Nanobody recognition of a family 43 glycosylhydrolase

The target is a family 43 glycosylhydrolase from Alteromonadales, possibly a single domain of the enzyme. The site combines short stretches of strand with glycine-rich loops, and the binder is a nanobody. A model that predicts structures supplies every pose and binding outcome here, and none is measured.

Target sequence: MPVVKMVMAKVIEAPAIVYRDGYYYLFVSVGSCCRGVDSTYTIRFGRATQITGPYLDQNGVNMMNDGGSILDAGNTVWIGPSGQDLFGTGNIVRHAYDANDNGTPKLLISDLNWQNGWPKY

Starting nanobody: EVQLVESGGGLVQAGGSLRLSCAASGSISSIVRIGWYRQAPGKQRVVVASIVYDGDIDYSNSVKGRFTISRDNAKNTVYLQMNSLKPEDTAVYYCWLLDFYVNSYWGQGTQVTVSS

Here is the predicted structure of the unmutated complex.
Amino acid sequence: MPVVKMVMAKVIEAPAIVYRDGYYYLFVSVGSCCRGVDSTYTIRFGRATQITGPYLDQNGVNMMNDGGSILDAGNTVWIGPSGQDLFGTGNIVRHAYDANDNGTPKLLISDLNWQNGWPKY
Amino acid sequence: EVQLVESGGGLVQAGGSLRLSCAASGSISSIVRIGWYRQAPGKQRVVVASIVYDGDIDYSNSVKGRFTISRDNAKNTVYLQMNSLKPEDTAVYYCWLLDFYVNSYWGQGTQVTVSS
């Protein structure tokens, strides 16, 4: 019975999973999109030893129980980062709303680094 | 429920300074981002400055070097020190907070008017 358990967050979109060094890493967008500079999305993550979970964040909190470590909370230029996907384990792509261009959605690509078994920018 | 109350706005001549305060109260969950937006007459609301949960601070290009955001966690208060004010800084300034559960809260706004 293959069940991928999703993060409990109120609005969850764009799940992406990569496998690295014995773990499945789940990345999700949590919040609301599509309001330009009023978007509240952040990118959250956790990992599991089985593809079906449980996915636990850096503090051991289950993503189905309000867990999820923050990868990207945006900044004053790039609002509401979401819609992420990974290229291997070395790059992450996502879009965000450009505060300097009337909230126009733009594609962003960043290096994804790994420290002590966890992703970071 | 979180309430945000801005204060410190007013009328000032170009080149002057103002300090805005935003007091947060209520049942505040872990803060993901907190900061200031502004809306000039007839224009979209835009971000001015913010503090992210890890302490990172960022400014829009139009205010870098002139505005400083800071925060007093003990009082749940965020400040915006605005120096070298220009007429184009005239706007309603809003405090904004995003918590861990992606709830978004806005203050009522405070008017800043910079005369030439």

Numbering runs sequentially along each chain, without an antibody scheme. Initially, the binder's CDR1 and CDR2 loops meet target Ile70, Ala73, Asn75 and Thr76, while CDR3 meets Val30, Gly31, Thr40, Arg44 and Asp66. Every swap is made in the binder, on the best design so far, called the parent sequence.

(1) In p.Tyr53Phe + p.Phe100Asn + p.Ser104Asn, the outgoing tyrosine rests on target Ile70 and hydrogen-bonds to its backbone, the phenylalanine makes a backbone hydrogen bond to Arg44, and the serine grazes Thr40. The mutation is predicted to compromise affinity, and is dropped. No reliable pose emerges, so the cause is unclear.

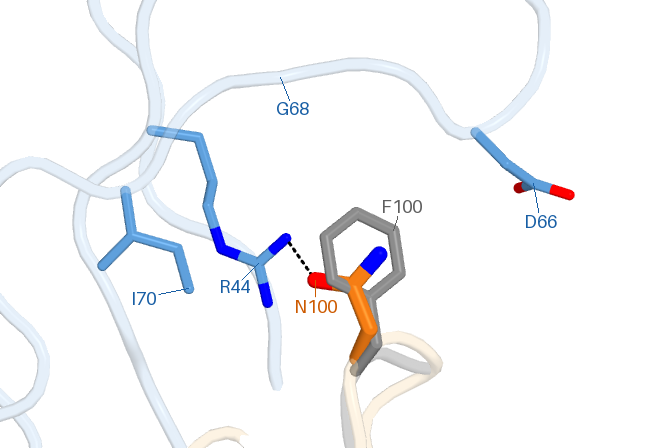
The p.Phe100Asn swap, with the old side chain gray, the new one orange, and target Arg44, Asp66, Gly68 and Ile70 blue. Dashes in these pictures mark polar contacts in a single prediction; a bond that most other predictions lack is treated as absent in the text.

(2) The mutant p.Ser50Thr + p.Phe100Asn replaces a serine that brushes target Thr76, along with the phenylalanine bonded to Arg44. With this pair, computed binding comes out weaker than for the parent sequence, which stays. The pose is again uncertain. Both mutants so far share Asn100, hinting that a small polar residue suits this position poorly.

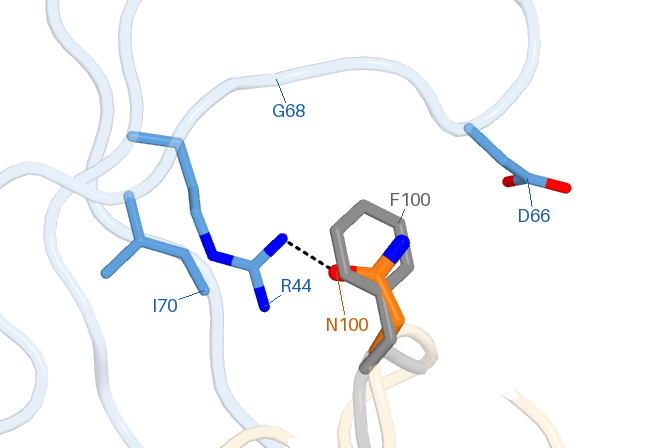
The p.Phe100Asn swap beside target Arg44, Asp66, Gly68 and Ile70.

(3) Alone, p.Ser50Gln lengthens the side chain that lightly touches target Thr76. Owing to this swap, the modelled complex weakens, and serine stays. Glutamine may be hard to accommodate among its present neighbours, but there is no dependable pose to check.

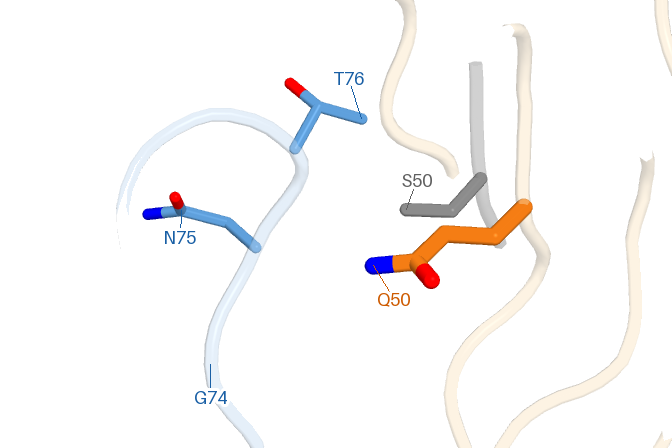
The p.Ser50Gln swap beside target Gly74, Asn75 and Thr76.

(4) In p.Ser30Arg + p.Tyr59Leu, the CDR1 serine has no lasting contact, and the CDR2 tyrosine makes a backbone hydrogen bond to target Thr76. The mutation boosts predicted affinity, and both swaps are kept. Leu59 preserves the bond, which needs no particular side chain. Arg30 hydrogen-bonds to the backbone of target Asp66, and binder Phe100 now packs against target Arg44. Arginine's reach plausibly helps, though neither swap is isolated.

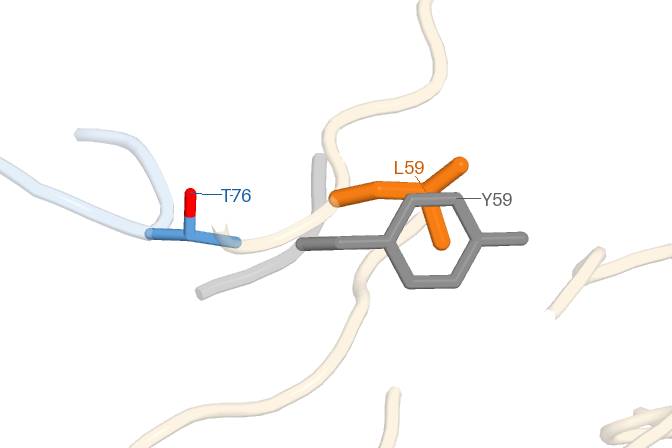
The p.Tyr59Leu swap beside target Thr76.

(5) The mutant p.Arg33Lys + p.Ser50Gln + p.Phe100Trp alters an arginine lying on target Ala73 and Asn75, the serine near Thr76, and the phenylalanine covering Arg44 and Asp66 through Gly68. With these swaps, predicted binding comes out stronger than for the parent sequence, and all three carry forward. Lys33 hydrogen-bonds to the backbone of target Ala73, while Gln50 skims target Gly74 through Thr76. Trp100 keeps the backbone bond to target Arg44, packs against Arg44, Gly68 and Ile70, and adds a hydrogen bond to the Asp66 backbone. An indole offers a broader face and an NH donor, which probably suit this exposed backbone. Gln50, unfavorable alone, is either outweighed or better accommodated here.

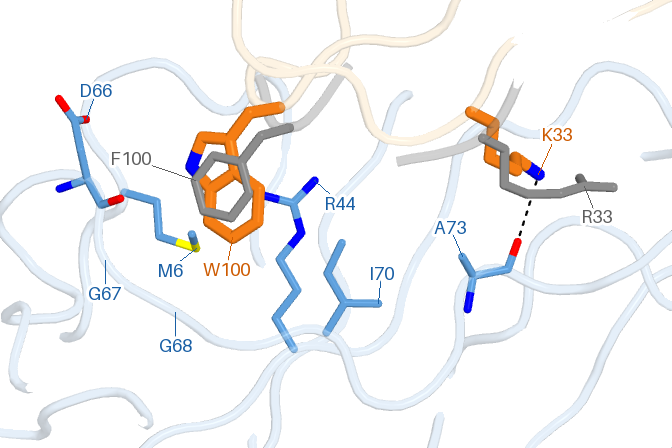
The p.Arg33Lys + p.Phe100Trp swaps with target Arg44, Asp66, Gly68, Ile70 and Ala73.

(6) In CDR3, p.Val102Pro + p.Ser104Thr replaces a valine seated on target Lys10, Gly31 and Ser32, and the serine grazing Thr40. The modelled complex holds about as well as before, and the parent sequence stands. Pro102 keeps the same partners, Thr104 packs against target Thr40, and binder Arg30 regains a lapsed bond to the target's Asp66 backbone. Compact, nonpolar proline seems able to stand in for valine, while the added contacts bring no evident gain.

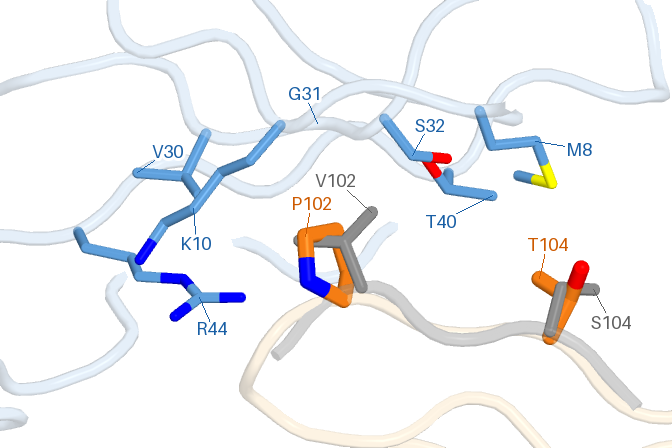
The p.Val102Pro + p.Ser104Thr swaps with target Lys10, Gly31, Ser32 and Thr40.

(7) The mutant p.Trp100Lys + p.Asn103Asp exchanges the tryptophan spanning target Arg44, Gly68 and Ile70, and an asparagine with no steady partner. The mutation severely compromises predicted affinity and is discarded. The binder cannot be placed reliably. Losing the ring and bringing a positive charge near target Arg44 are likely costs, although Asp103 may contribute.

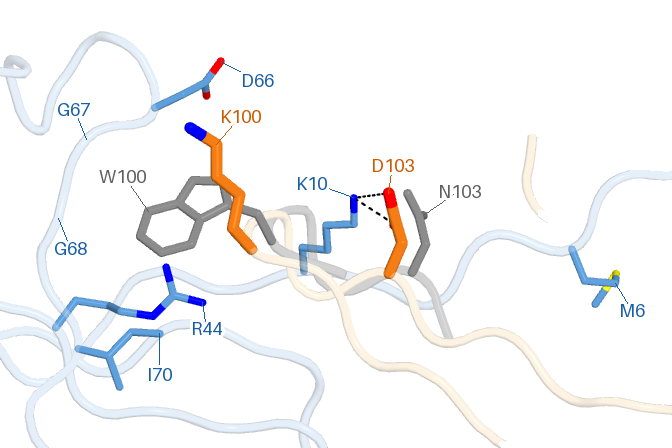
The p.Trp100Lys + p.Asn103Asp swaps with target Lys10, Arg44, Asp66 and Ile70.

(8) In CDR2, p.Tyr53Glu + p.Asp58Ser replaces a tyrosine that covers target Ile70 and Ala73 and bonds to the Ile70 backbone, and an aspartate resting on Asn75 and Thr76. With both swaps, computed binding comes out stronger, giving a new parent sequence. Ser58 lies against target Asn75 and hydrogen-bonds to both the backbone and side chain of Thr76. Binder Gln50 now bonds to the target's Gly74 backbone and packs against Asn75, while binder Arg30 bonds to the Gly68 backbone. Glu53 scarcely reaches target Ile70, and binder Val32 loses its packing there. A closer polar fit around the small serine may outweigh those losses.

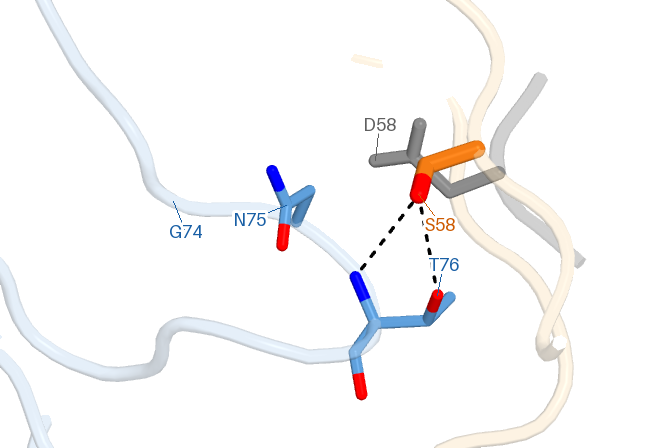
The p.Asp58Ser swap beside target Gly74, Asn75 and Thr76.

(9) The swap p.Trp96His changes a residue at the base of CDR3 that has no steady target contact. Owing to it, the predicted complex strengthens, and histidine is retained. His96 also lacks a steady partner, but binder Val32 returns to target Ile70 and binder Val102 gains target Thr40. The effect is presumably indirect, with a smaller ring letting the loops settle.

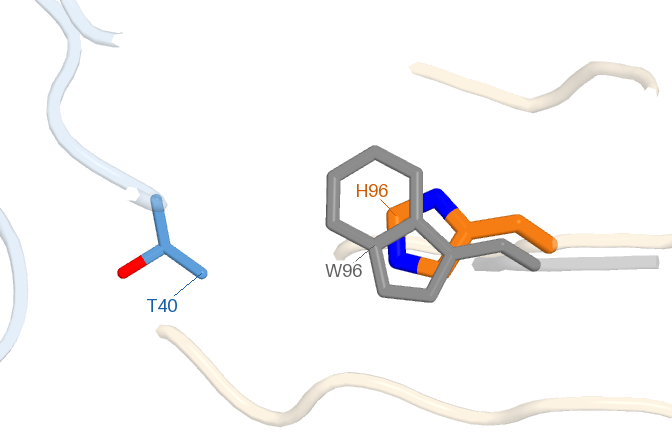
The p.Trp96His swap with target Thr40.

(10) In p.Arg30Ser + p.Val52Ile, the outgoing arginine bonds to the backbone of target Gly68, and the valine sits on Ala73. The mutation sharply compromises expected affinity and is not kept. No trustworthy pose results. Serine probably cannot span the arginine's distance, and isoleucine may crowd the alanine.

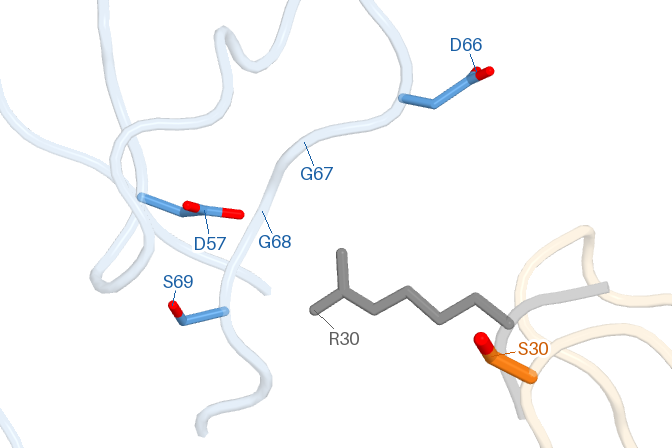
The p.Arg30Ser swap with target Asp57 and Asp66 through Ser69.

(11) The mutant p.Arg30Lys + p.Ser58Arg changes that same arginine and the serine bonded to target Thr76. With these swaps, predicted binding comes out far weaker than for the parent sequence, which remains. The new contacts are unresolved. Lysine keeps the charge but lacks arginine's forked donor group, and Arg58 may be too large for the serine's place.

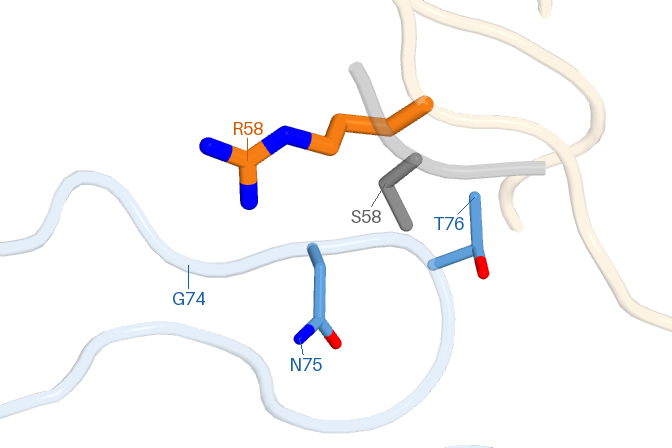
The p.Ser58Arg swap beside target Gly74, Asn75 and Thr76.

(12) In p.Arg30Leu + p.Val32Thr + p.Ser58Thr, the old residues engage target Gly68, Ile70, and Asn75 with Thr76, respectively. Owing to these swaps, the modelled complex weakens greatly, and they are dropped. Without a settled pose, the reasons are conjectural: leucine's side chain cannot hydrogen-bond, Thr32 brings a hydroxyl to a nonpolar contact, and Thr58 adds a methyl to a close fit.

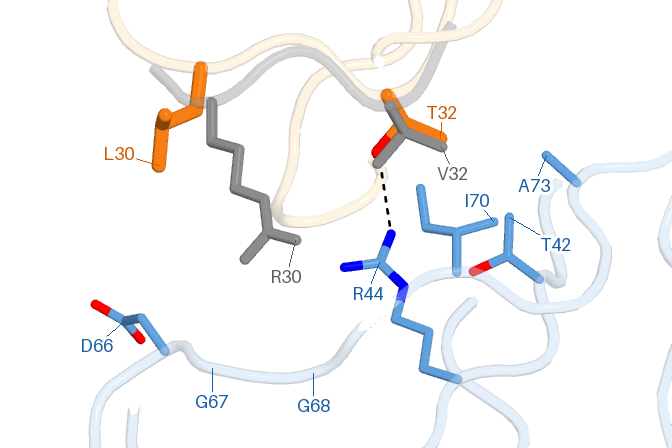
The p.Arg30Leu + p.Val32Thr swaps with target Asp66, Gly68, Ile70 and Ala73.

(13) The mutant p.Trp100Tyr + p.Val102Tyr replaces the indole lying across target Arg44, Gly67, Gly68 and Ile70, and the valine among Lys10, Gly31, Ser32 and Thr40. The mutation heavily compromises computed affinity, so the parent sequence stays. Placement is uncertain, but tyrosine may cover too little at the first position and take too much room at the second.

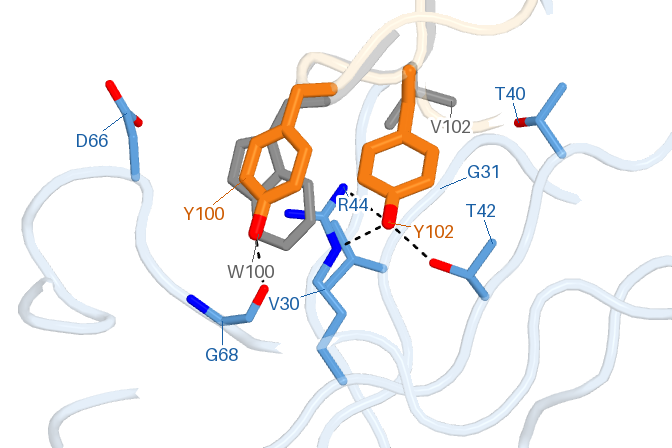
The p.Trp100Tyr + p.Val102Tyr swaps with target Gly31, Thr40, Arg44, Asp66 and Gly68.

(14) In p.Leu98Asn + p.Trp100Leu + p.Val102Thr, those same two residues change together with a leucine resting on target Thr40. With all three swaps, predicted binding comes out far weaker, and none is kept. Asn98 only grazes target Thr40. Leu100 retains the backbone bond to target Arg44 but packs only against Asp66, and Thr102 trades target Ser32 and Thr40 for Val30. Reduced CDR3 packing is the likely cost, despite a salt bridge gained between binder Arg45 and target Asp38.

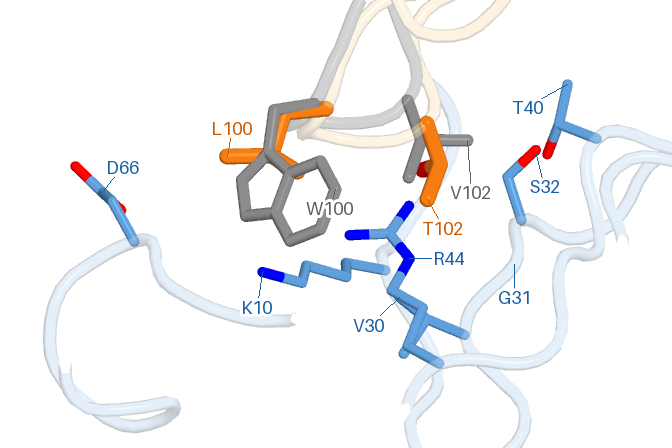
The p.Trp100Leu + p.Val102Thr swaps with target Lys10, Val30, Gly31, Thr40, Arg44 and Asp66.

(15) In CDR1, p.Arg30Pro + p.Val32Tyr replaces the donor to target Gly68 and the valine against Ile70. Owing to the pair, the predicted complex weakens markedly, and the parent sequence stands. No pose is credible. Proline removes the donor and restricts the loop, while tyrosine may overfill the valine's space.

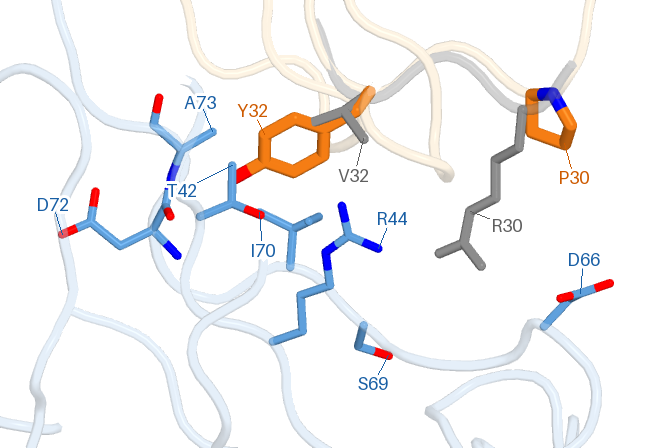
The p.Arg30Pro + p.Val32Tyr mutant laid onto the earlier design's pose, with target Arg44, Asp66, Ile70 and Ala73.

(16) The mutant p.Leu98Val + p.Val102Ala shortens two residues that meet target Thr40, the second also touching Lys10, Gly31 and Ser32. The mutation compromises predicted affinity and is set aside. Val98 still reaches target Thr40, and Ala102 gains a backbone hydrogen bond to it but packs only against Gly31. Binder Tyr37, Arg45 and Trp100 gain contacts with target Val37, Asp38 and Asp66, respectively, which apparently do not repay the lost nonpolar surface.

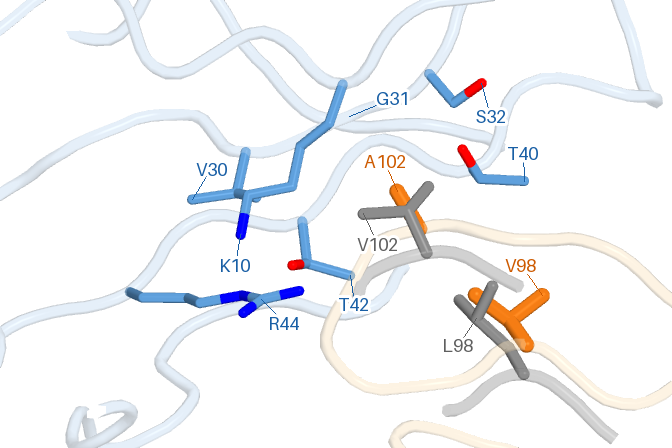
The p.Leu98Val + p.Val102Ala swaps with target Lys10, Gly31, Ser32 and Thr40.

(17) Alone, p.Trp100Tyr changes the ring that covers target Arg44, Gly67, Gly68 and Ile70. With this swap, computed binding comes out far weaker than for the parent sequence, and tryptophan stays. Tyr100 keeps the backbone bond to target Arg44 and lies along Asp66, Gly67 and Gly68, hydrogen-bonding to their backbone. However, it no longer packs against Arg44 or Ile70, and binder Val102 loses target Thr40. Broad packing therefore seems worth more here than extra hydrogen bonds.

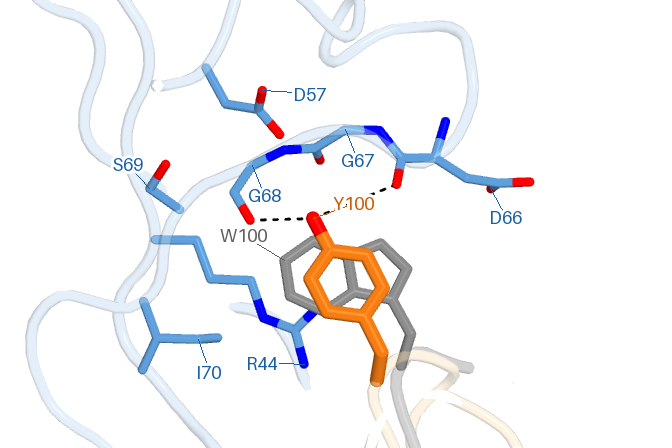
The p.Trp100Tyr swap with target Arg44 and Asp66 through Ile70.

(18) In p.Lys33Ile + p.Glu53Leu + p.Ser58Arg, the lysine bonds to the backbone of target Ala73, the glutamate brushes Ile70, and the serine bonds to Thr76. Owing to these swaps, the modelled complex weakens greatly, and they are rejected. No reliable pose is found. Lost hydrogen bonds are a plausible cause, and Arg58 again accompanies a large decline, though it is never tested alone.

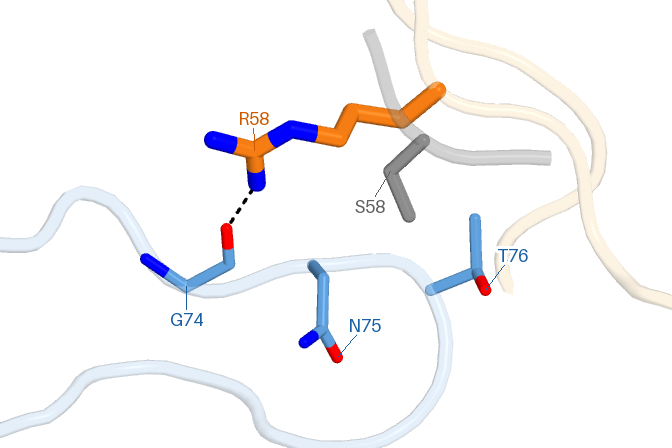
The p.Ser58Arg swap with target Gly74, Asn75 and Thr76.

The best design is mutant 9, predicted to bind far better than the starting nanobody, with a confidently modelled interface. It carries p.Ser30Arg + p.Arg33Lys + p.Ser50Gln + p.Tyr53Glu + p.Asp58Ser + p.Tyr59Leu + p.Trp96His + p.Phe100Trp.

Final nanobody: EVQLVESGGGLVQAGGSLRLSCAASGSISRIVKIGWYRQAPGKQRVVVAQIVEDGDISLSNSVKGRFTISRDNAKNTVYLQMNSLKPEDTAVYYCHLLDWYVNSYWGQGTQVTVSS

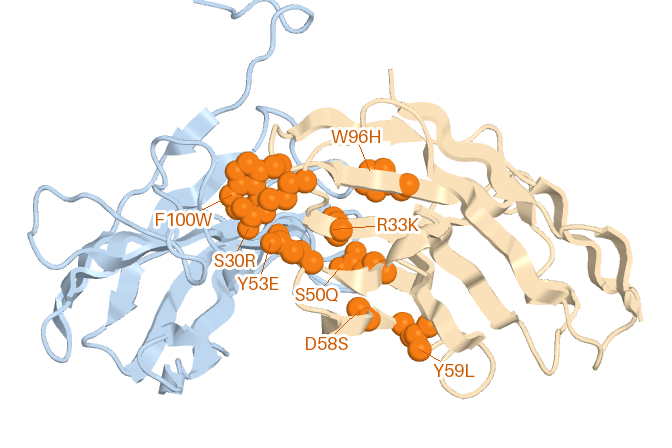
The whole final complex, with the target pale blue, the binder pale orange, and side chains that differ from the start as orange spheres.

The predictions favor a binder that packs closely through CDR3 and hydrogen-bonds to the target's exposed loop backbone. The clearest preference is tryptophan at binder position 100, spanning target Arg44, Gly67, Gly68 and Ile70. Around it, modest nonpolar side chains appear to fit: Leu98 and Val102 at target Thr40, Val32 at Ile70, and Val52 at Ala73. Binder Tyr101 engages target Asp66 but is untested, and His96 is preferred to tryptophan despite lacking steady contact.

The favored polar set pairs binder Arg30 with target Gly68, Lys33 with Ala73, Gln50 with Gly74, and the small Ser58 and the backbone of residue 59 with Thr76. These preferences mostly rest on combined swaps, and Gln50 is unfavorable alone in the starting design. The predictions disfavor replacing Trp100 and, less separably, losing Arg30, enlarging residue 58, or moving far from valine's size and nonpolar character at positions 32 and 102.